A nanobody against ribosomal protein uL24

The starting design was a 124-residue nanobody (VHH) modeled against the exposed strands and neighboring loops of large ribosomal subunit protein uL24 from Verrucomicrobiota. All structures and binding effects described here were computed, and none was checked by experiment. Residues are numbered sequentially along each chain.

Target: MKKRGQKKCIVPLKKFPVKRGDEVIVISGSERGKKGKVLQVLREKSKVIVEGIRMMKKAVRPTQENPQGGIIEKEAPISISNVMIFSRWEERQKKKKSASTTEA

Starting design: QVQLVESGGSLVQPGGSLRLSCAASGRTDILRDTGWFRQAPGKEREFVAAIRLVSGSTNYADSAKGRFTLSRDNTKNTVYLQMNSLKPDDTAVYYCAAMDEYYRTTIPSIYAYWGQGTQVTVSS

Backbone model:
């Protein structure tokens, strides 16, 4: 076999950049600029669930056990590469501001 | 593997206040959202309020808005329901309920863990 089998070559996470409870900002994609707390990290998928980001709603049909039905809401996962720890984002903004002022 | 124990239910006068507590024990690290339901005699169990443990964000039923406040203390694994301006219609058994997933919902069957309930009676 010329190519070794497809196995989980998880990109070794040198360091997973966020954890549950961290405040992050979305730095790319359609949710760019939004801020929220990390609810869950999906390490095998390299995705993160951030509160209030990419909200999905689904109506649940009435059943015998739940005759009223209802609404389920959940944040959809986003790529971890699309988020940054908010405090690090702030430090980057300060550096950009400093670089601007040295131009004159 | 998770136990929820409610406390604080009592008899109070209309217009009075009461604070309910829900203490979680066991594998509390799996809990995501915790909330309160209530059931009056002869009625279906109804949603009152829920709080997302990691963020503290809350969701209230219309009947609770402006009168009830839900909060949590993650160091004690406890959720509190402060009930103000109580009315006779608030008389019910109040149940603590929790999920191990991140859903926002009022549907009781989605909540995986339940307490035994604590009686709240509002009567003159």
């Amino acid at each position: 076999m010329k190519k070794r089998g497809q196995k989980k070559c998880i990109v070794p996470l040198k360091k997973f950049p966020v954890k549950r409870g961290d405040e992050v900002i979305v730095i790319s994609g359609s949710e760019r600029g939004k801020k929220g707390k990390v609810l869950q990290v999906l390490r095998e998928k390299s995705k993160v669930i951030v509160e209030g980001i990419r909200m999905m709603k689904k109506a649940v049909r009435p059943t015998q056990e739940n005759p009223q039905g209802g609404i389920i809401e959940k944040e959809a996962p986003i790529s971890i590469s699309n988020v940054m720890i908010f405090s690090r984002w702030e430090e980057r903004q300060k550096k950009k501001k400093s670089a601007s002022t040295t131009e004159a | 593997q998770v136990q929820l124990v409610e406390s604080g239910g009592s008899l109070v006068q209309p217009g009075g206040s009461l604070r309910l507590s829900c203490a979680a024990s066991g594998r509390t690290d799996i809990l995501r959202d915790t909330g309160w339901f209530r059931q009056a005699p002869g009625k279906e169990r109804e949603f009152v309020a829920a709080i997302r443990l990691v963020s503290g964000s809350t969701n209230y039923a219309d009947s609770a808005k402006g009168r009830f406040t839900l909060s949590r203390d993650n160091t004690k694994n406890t959720v509190y329901l402060q009930m103000n301006s109580l009315k006779p219609d608030d008389t019910a058994v109040y149940y603590c309920a929790a999920m191990d997933e991140y859903y926002r919902t009022t549907i009781p069957s989605i909540y995986a863990y339940w307490g035994q309930g604590t009686q709240v009676t509002v009567s003159s």

CDR2 lay across target K37, L39 and E51, with its R52 forming salt bridges to target E51 and E75. CDR3 reached from target L39 to the strand running from G70 to E75, where binder R104 and T105 hydrogen-bonded to the backbone. In CDR1, R32 sat near the like-charged target R20.

The first variant, Y102V in CDR3, was predicted to bind more tightly. The tyrosine had packed on target L39 and hydrogen-bonded to R20 and the L39 backbone. Valine gave up those bonds but packed against L39 and Q40, suggesting that a compact nonpolar group fit this spot better. This variant became the current lead.

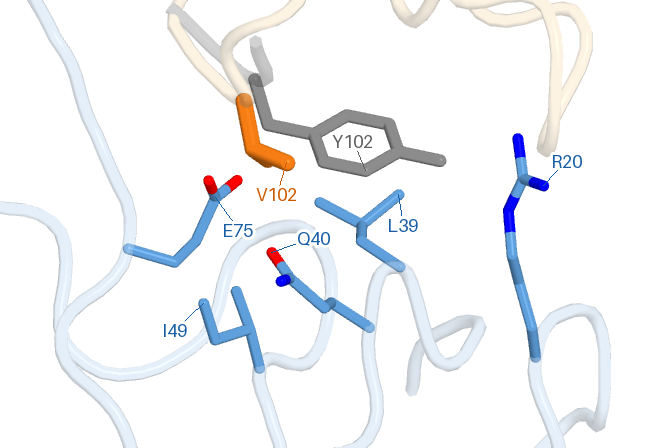
Y102V near target R20, L39 and Q40, with the old side chain in gray, the new one in orange and target residues in blue. Throughout, dashed lines are the polar contacts of just the one model drawn; the text follows the consensus of the predictions, so the two can differ.

R52Y/V102W/T106L was computed to be highly unfavorable, and no reliable binding mode emerged. It removed the charge that paired with target E51 and E75, placed a bulky ring where valine had met L39, and changed a threonine that only grazed target I71. The individual effects could not be separated.

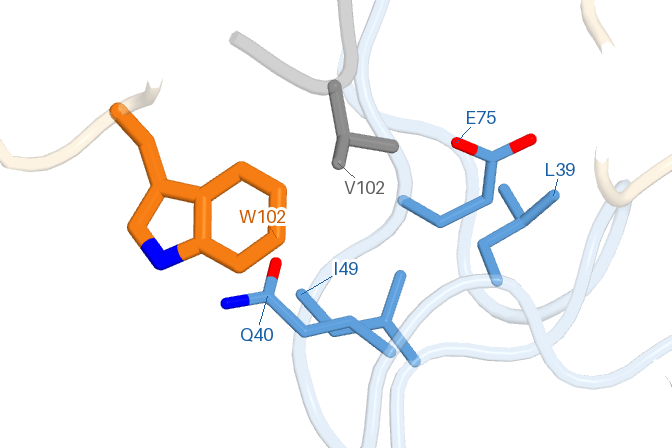
V102W, laid onto the earlier design's pose, near target L39, Q40 and I49.

L31D/R52K/R104L was predicted to weaken binding severely, leaving the complex poorly defined. Binder L31 had been marginal to the interface, and R104 had bonded to target E73 through its backbone. Lysine preserved the charge at position 52 but lacks arginine's broad guanidinium group, which may have mattered for reaching both target glutamates.

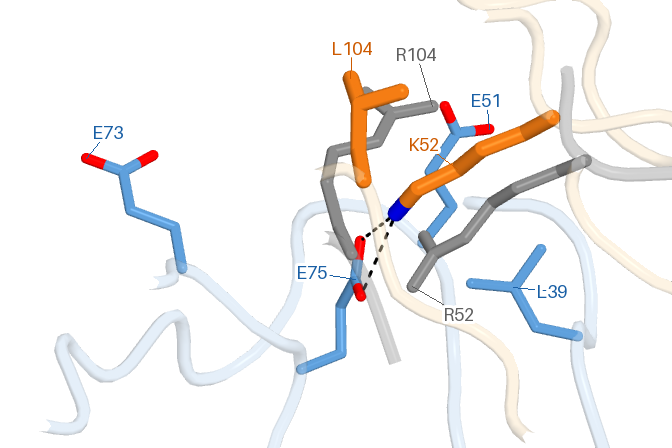
R52K and R104L near target L39, E51, E73 and E75.

With I107F, the nanobody was predicted to bind more weakly. Isoleucine had rested against target V60, N66 and G70, whereas phenylalanine lay on I71, and binder T105 lost its hydrogen bond to the I71 backbone. The ring probably displaced this part of CDR3.

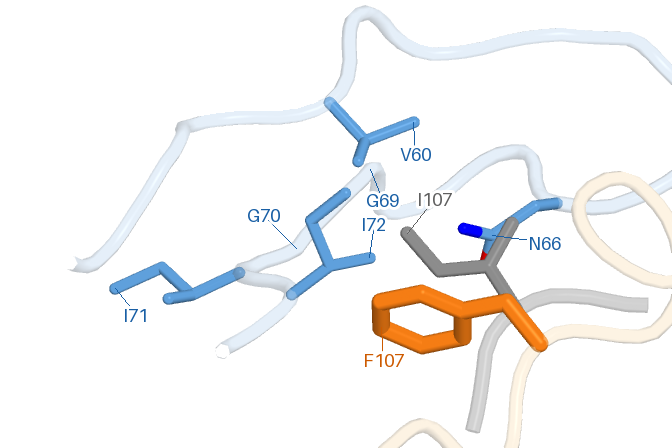
I107F near target V60, N66, G70 and I71.

S55E in CDR2 was predicted to be strongly deleterious. The serine had hydrogen-bonded to target E51, and the variant could not be placed with confidence. A glutamate here would both remove that hydrogen-bond donor and bring negative charges together.

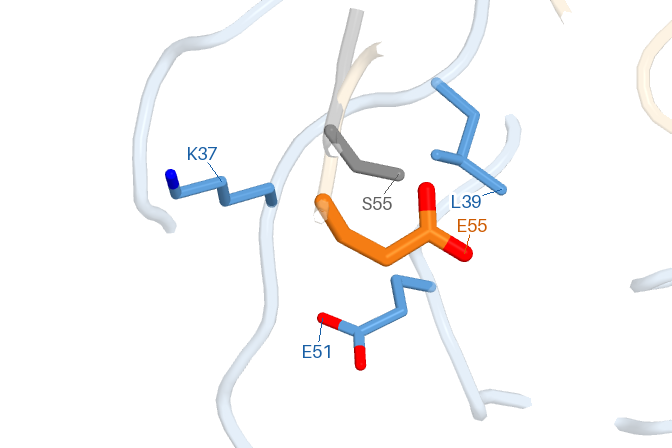
S55E near target K37, L39 and E51.

The aromatic substitutions R32Y/V54F/I107Y were predicted to weaken binding greatly. Y32 removed the like-charge pairing with target R20 and engaged L39 and Q40, while F54 stayed on R20. Y107, however, moved onto target G70 and I72, binder I110 lost its packing on I72, and the backbone bond made by T105 disappeared again. New contacts elsewhere did not compensate. The resemblance to I107F suggested a problem with rings at 107, although the other mutations may have contributed.

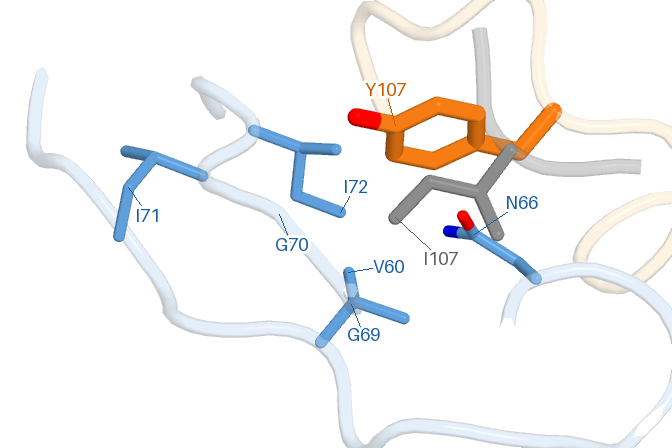
I107Y near target V60, N66, G70 and I72.

I110L was predicted to be beneficial. Isoleucine had packed on target I72, while leucine made only light contact with V60, N66 and I72, so the contacts did not explain the gain. The mutation joined Y102V in the current lead.

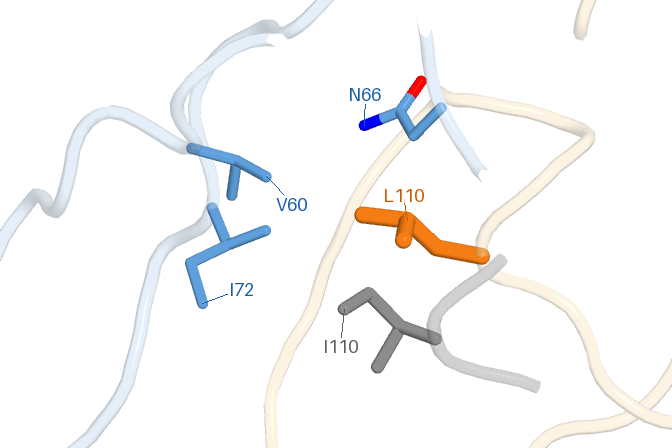
I110L near target V60, N66 and I72.

On its own, R52Y was computed to be very unfavorable and gave no dependable model of the complex. Arginine had laid its chain against target L39 while pairing with E51 and E75. Tyrosine offers packing surface but no positive charge, and this mutation could by itself have accounted for the result with R52Y/V102W/T106L.

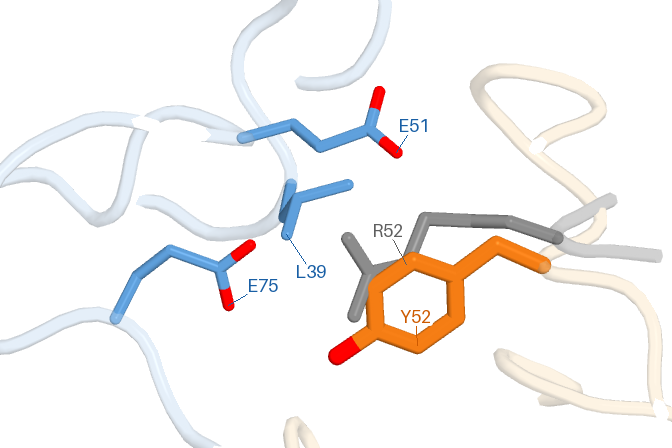
R52Y near target L39, E51 and E75.

R52L/V54Y/S109R was predicted to bind far more weakly, again without a settled orientation. It enlarged the valine lying on target R20 and L39, and the serine at the edge of target E65 and N66. Loss of the R52 salt bridges was the likeliest cause, though this variant did not isolate it.

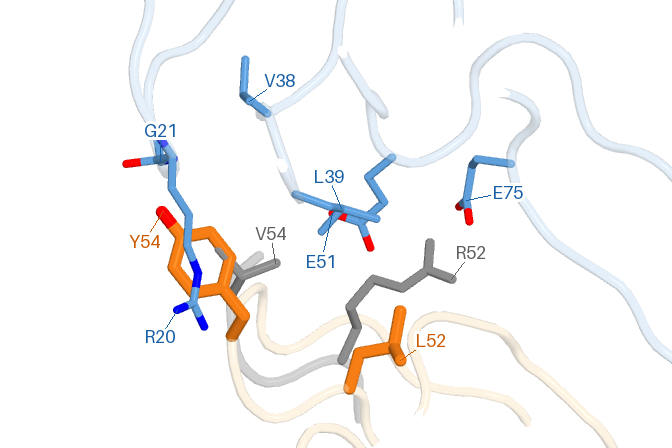
V54Y and R52L near target R20, L39, E51 and E75.

I107T was predicted to be neutral, and the current lead was retained. Threonine packed on target G70 just as isoleucine did in that lead. Both are branched at the beta carbon, so modest size may have mattered more here than hydrophobicity.

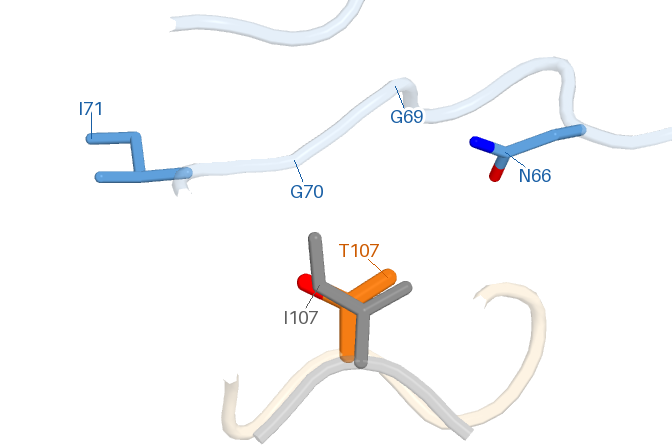
I107T near target N66, G69, G70 and I71.

D33N/S57R/I107T was predicted to strengthen binding. Binder position 33 made no consistent target contact before or after, and T107 only brushed target G69 to I71. R57 packed against target E51, which serine had scarcely reached. Binder R104 also gained a salt bridge to target E73, while V102 lost contact with Q40. Because I107T alone had been neutral, the gain probably involved D33N or S57R, each of which made the binder more positive and so potentially better suited to the target's glutamates. All three mutations were carried into the current lead.

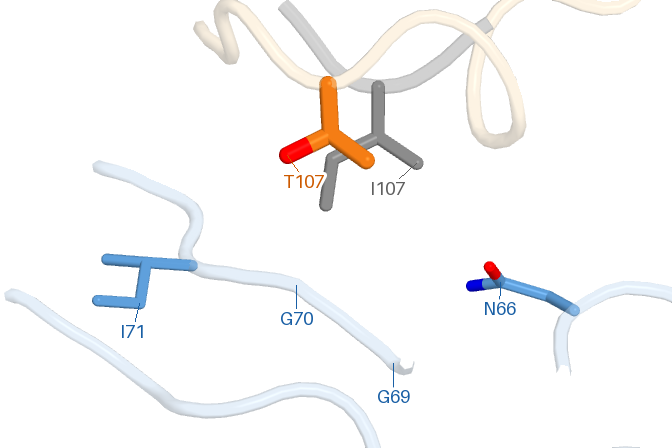
I107T, from the combined variant, near target N66, G69, G70 and I71.

V102A was predicted to weaken binding sharply. Alanine no longer reached target L39, binder R52 also lost its packing there, and the binder's framework R72 came near the like-charged target K37. Together with Y102V, this suggested that position 102 needed enough bulk to cover L39 without an aromatic ring's full size.

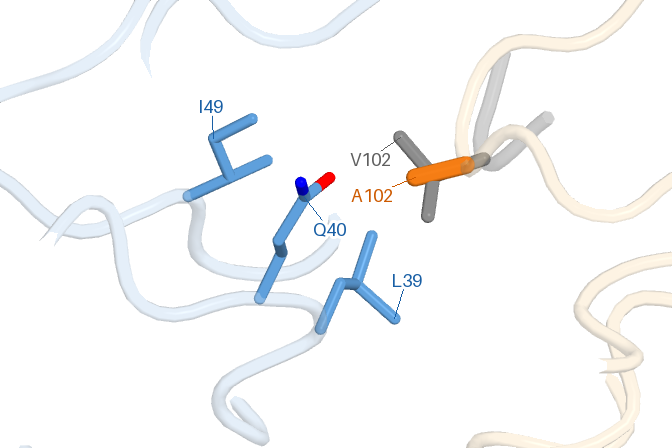
V102A near target L39, Q40 and I49.

The R52H variant was predicted to bind more weakly. Histidine, shorter and mostly uncharged, still packed on target L39 but formed no salt bridge with E51 or E75. Binder R104 took over those pairings, which may explain why the penalty was milder than with tyrosine.

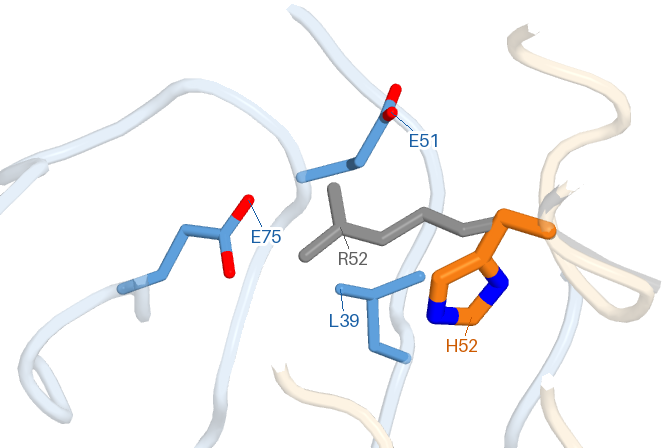
R52H near target L39, E51 and E75.

For S55D, the computed effect was strongly unfavorable. Serine had packed on target K37 and hydrogen-bonded to E51. Aspartate instead set a negative charge against E51, and binder R52 lost its salt bridge and packing with that residue. As with S55E, repulsion was the probable cause.

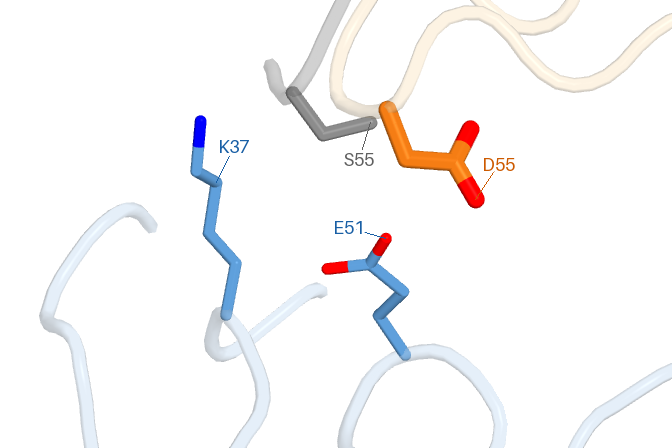
S55D near target K37 and E51.

V54L was predicted to leave binding essentially unchanged and was not kept. Valine had packed on target R20, and leucine extended that contact to G21, K37 and L39. Covering more of this surface brought no evident benefit.

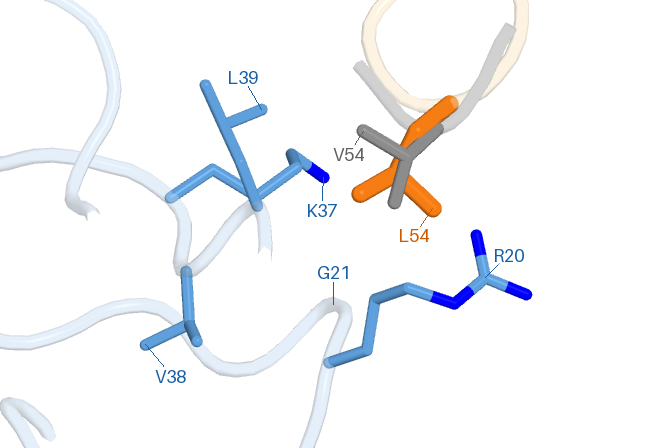
V54L near target R20, G21, K37 and L39.

S55H/Y103I/L110F was predicted to be severely deleterious, with no convincing bound arrangement. It replaced the serine bonded to target E51, removed the ring lying on target I72 and K74, and added bulk near V60 and N66. Any of these could have been responsible.

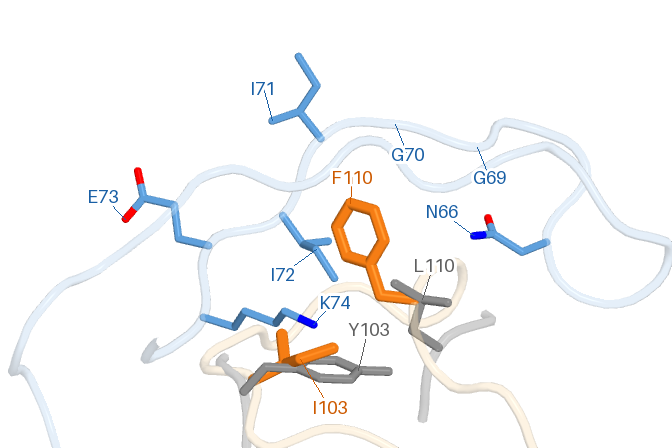
L110F and Y103I near target N66, I72, E73 and K74.

The best design overall carried D33N/S57R/Y102V/I107T/I110L. It was predicted to bind much more tightly than the starting design, with moderate confidence in the modeled interface.

Final design: QVQLVESGGSLVQPGGSLRLSCAASGRTDILRNTGWFRQAPGKEREFVAAIRLVSGRTNYADSAKGRFTLSRDNTKNTVYLQMNSLKPDDTAVYYCAAMDEVYRTTTPSLYAYWGQGTQVTVSS

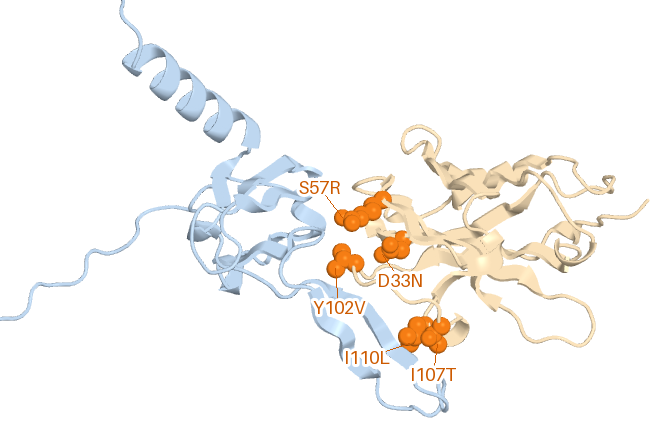
The final complex, with the target in pale blue, the binder in pale orange and side chains that differ from the start as orange spheres.

Against this target, the predictions favor a binder that meets E51 and E75 with positive charge and covers the adjacent L39. Arginine at binder position 52 did both, supported by a small hydrogen-bond donor, serine, at 55 and a compact nonpolar valine at 102. Arginine at 57 and leucine at 110 also belonged to improved designs, although their roles were less clear. Along the target strand from I71 to K74, the best model retained Y103 packing and the backbone hydrogen bonds of R104 and T105, with isoleucine or threonine acceptable at 107. The predictions argue against replacing R52, placing an acid at 55, shrinking 102 to alanine, or putting an aromatic ring at 107.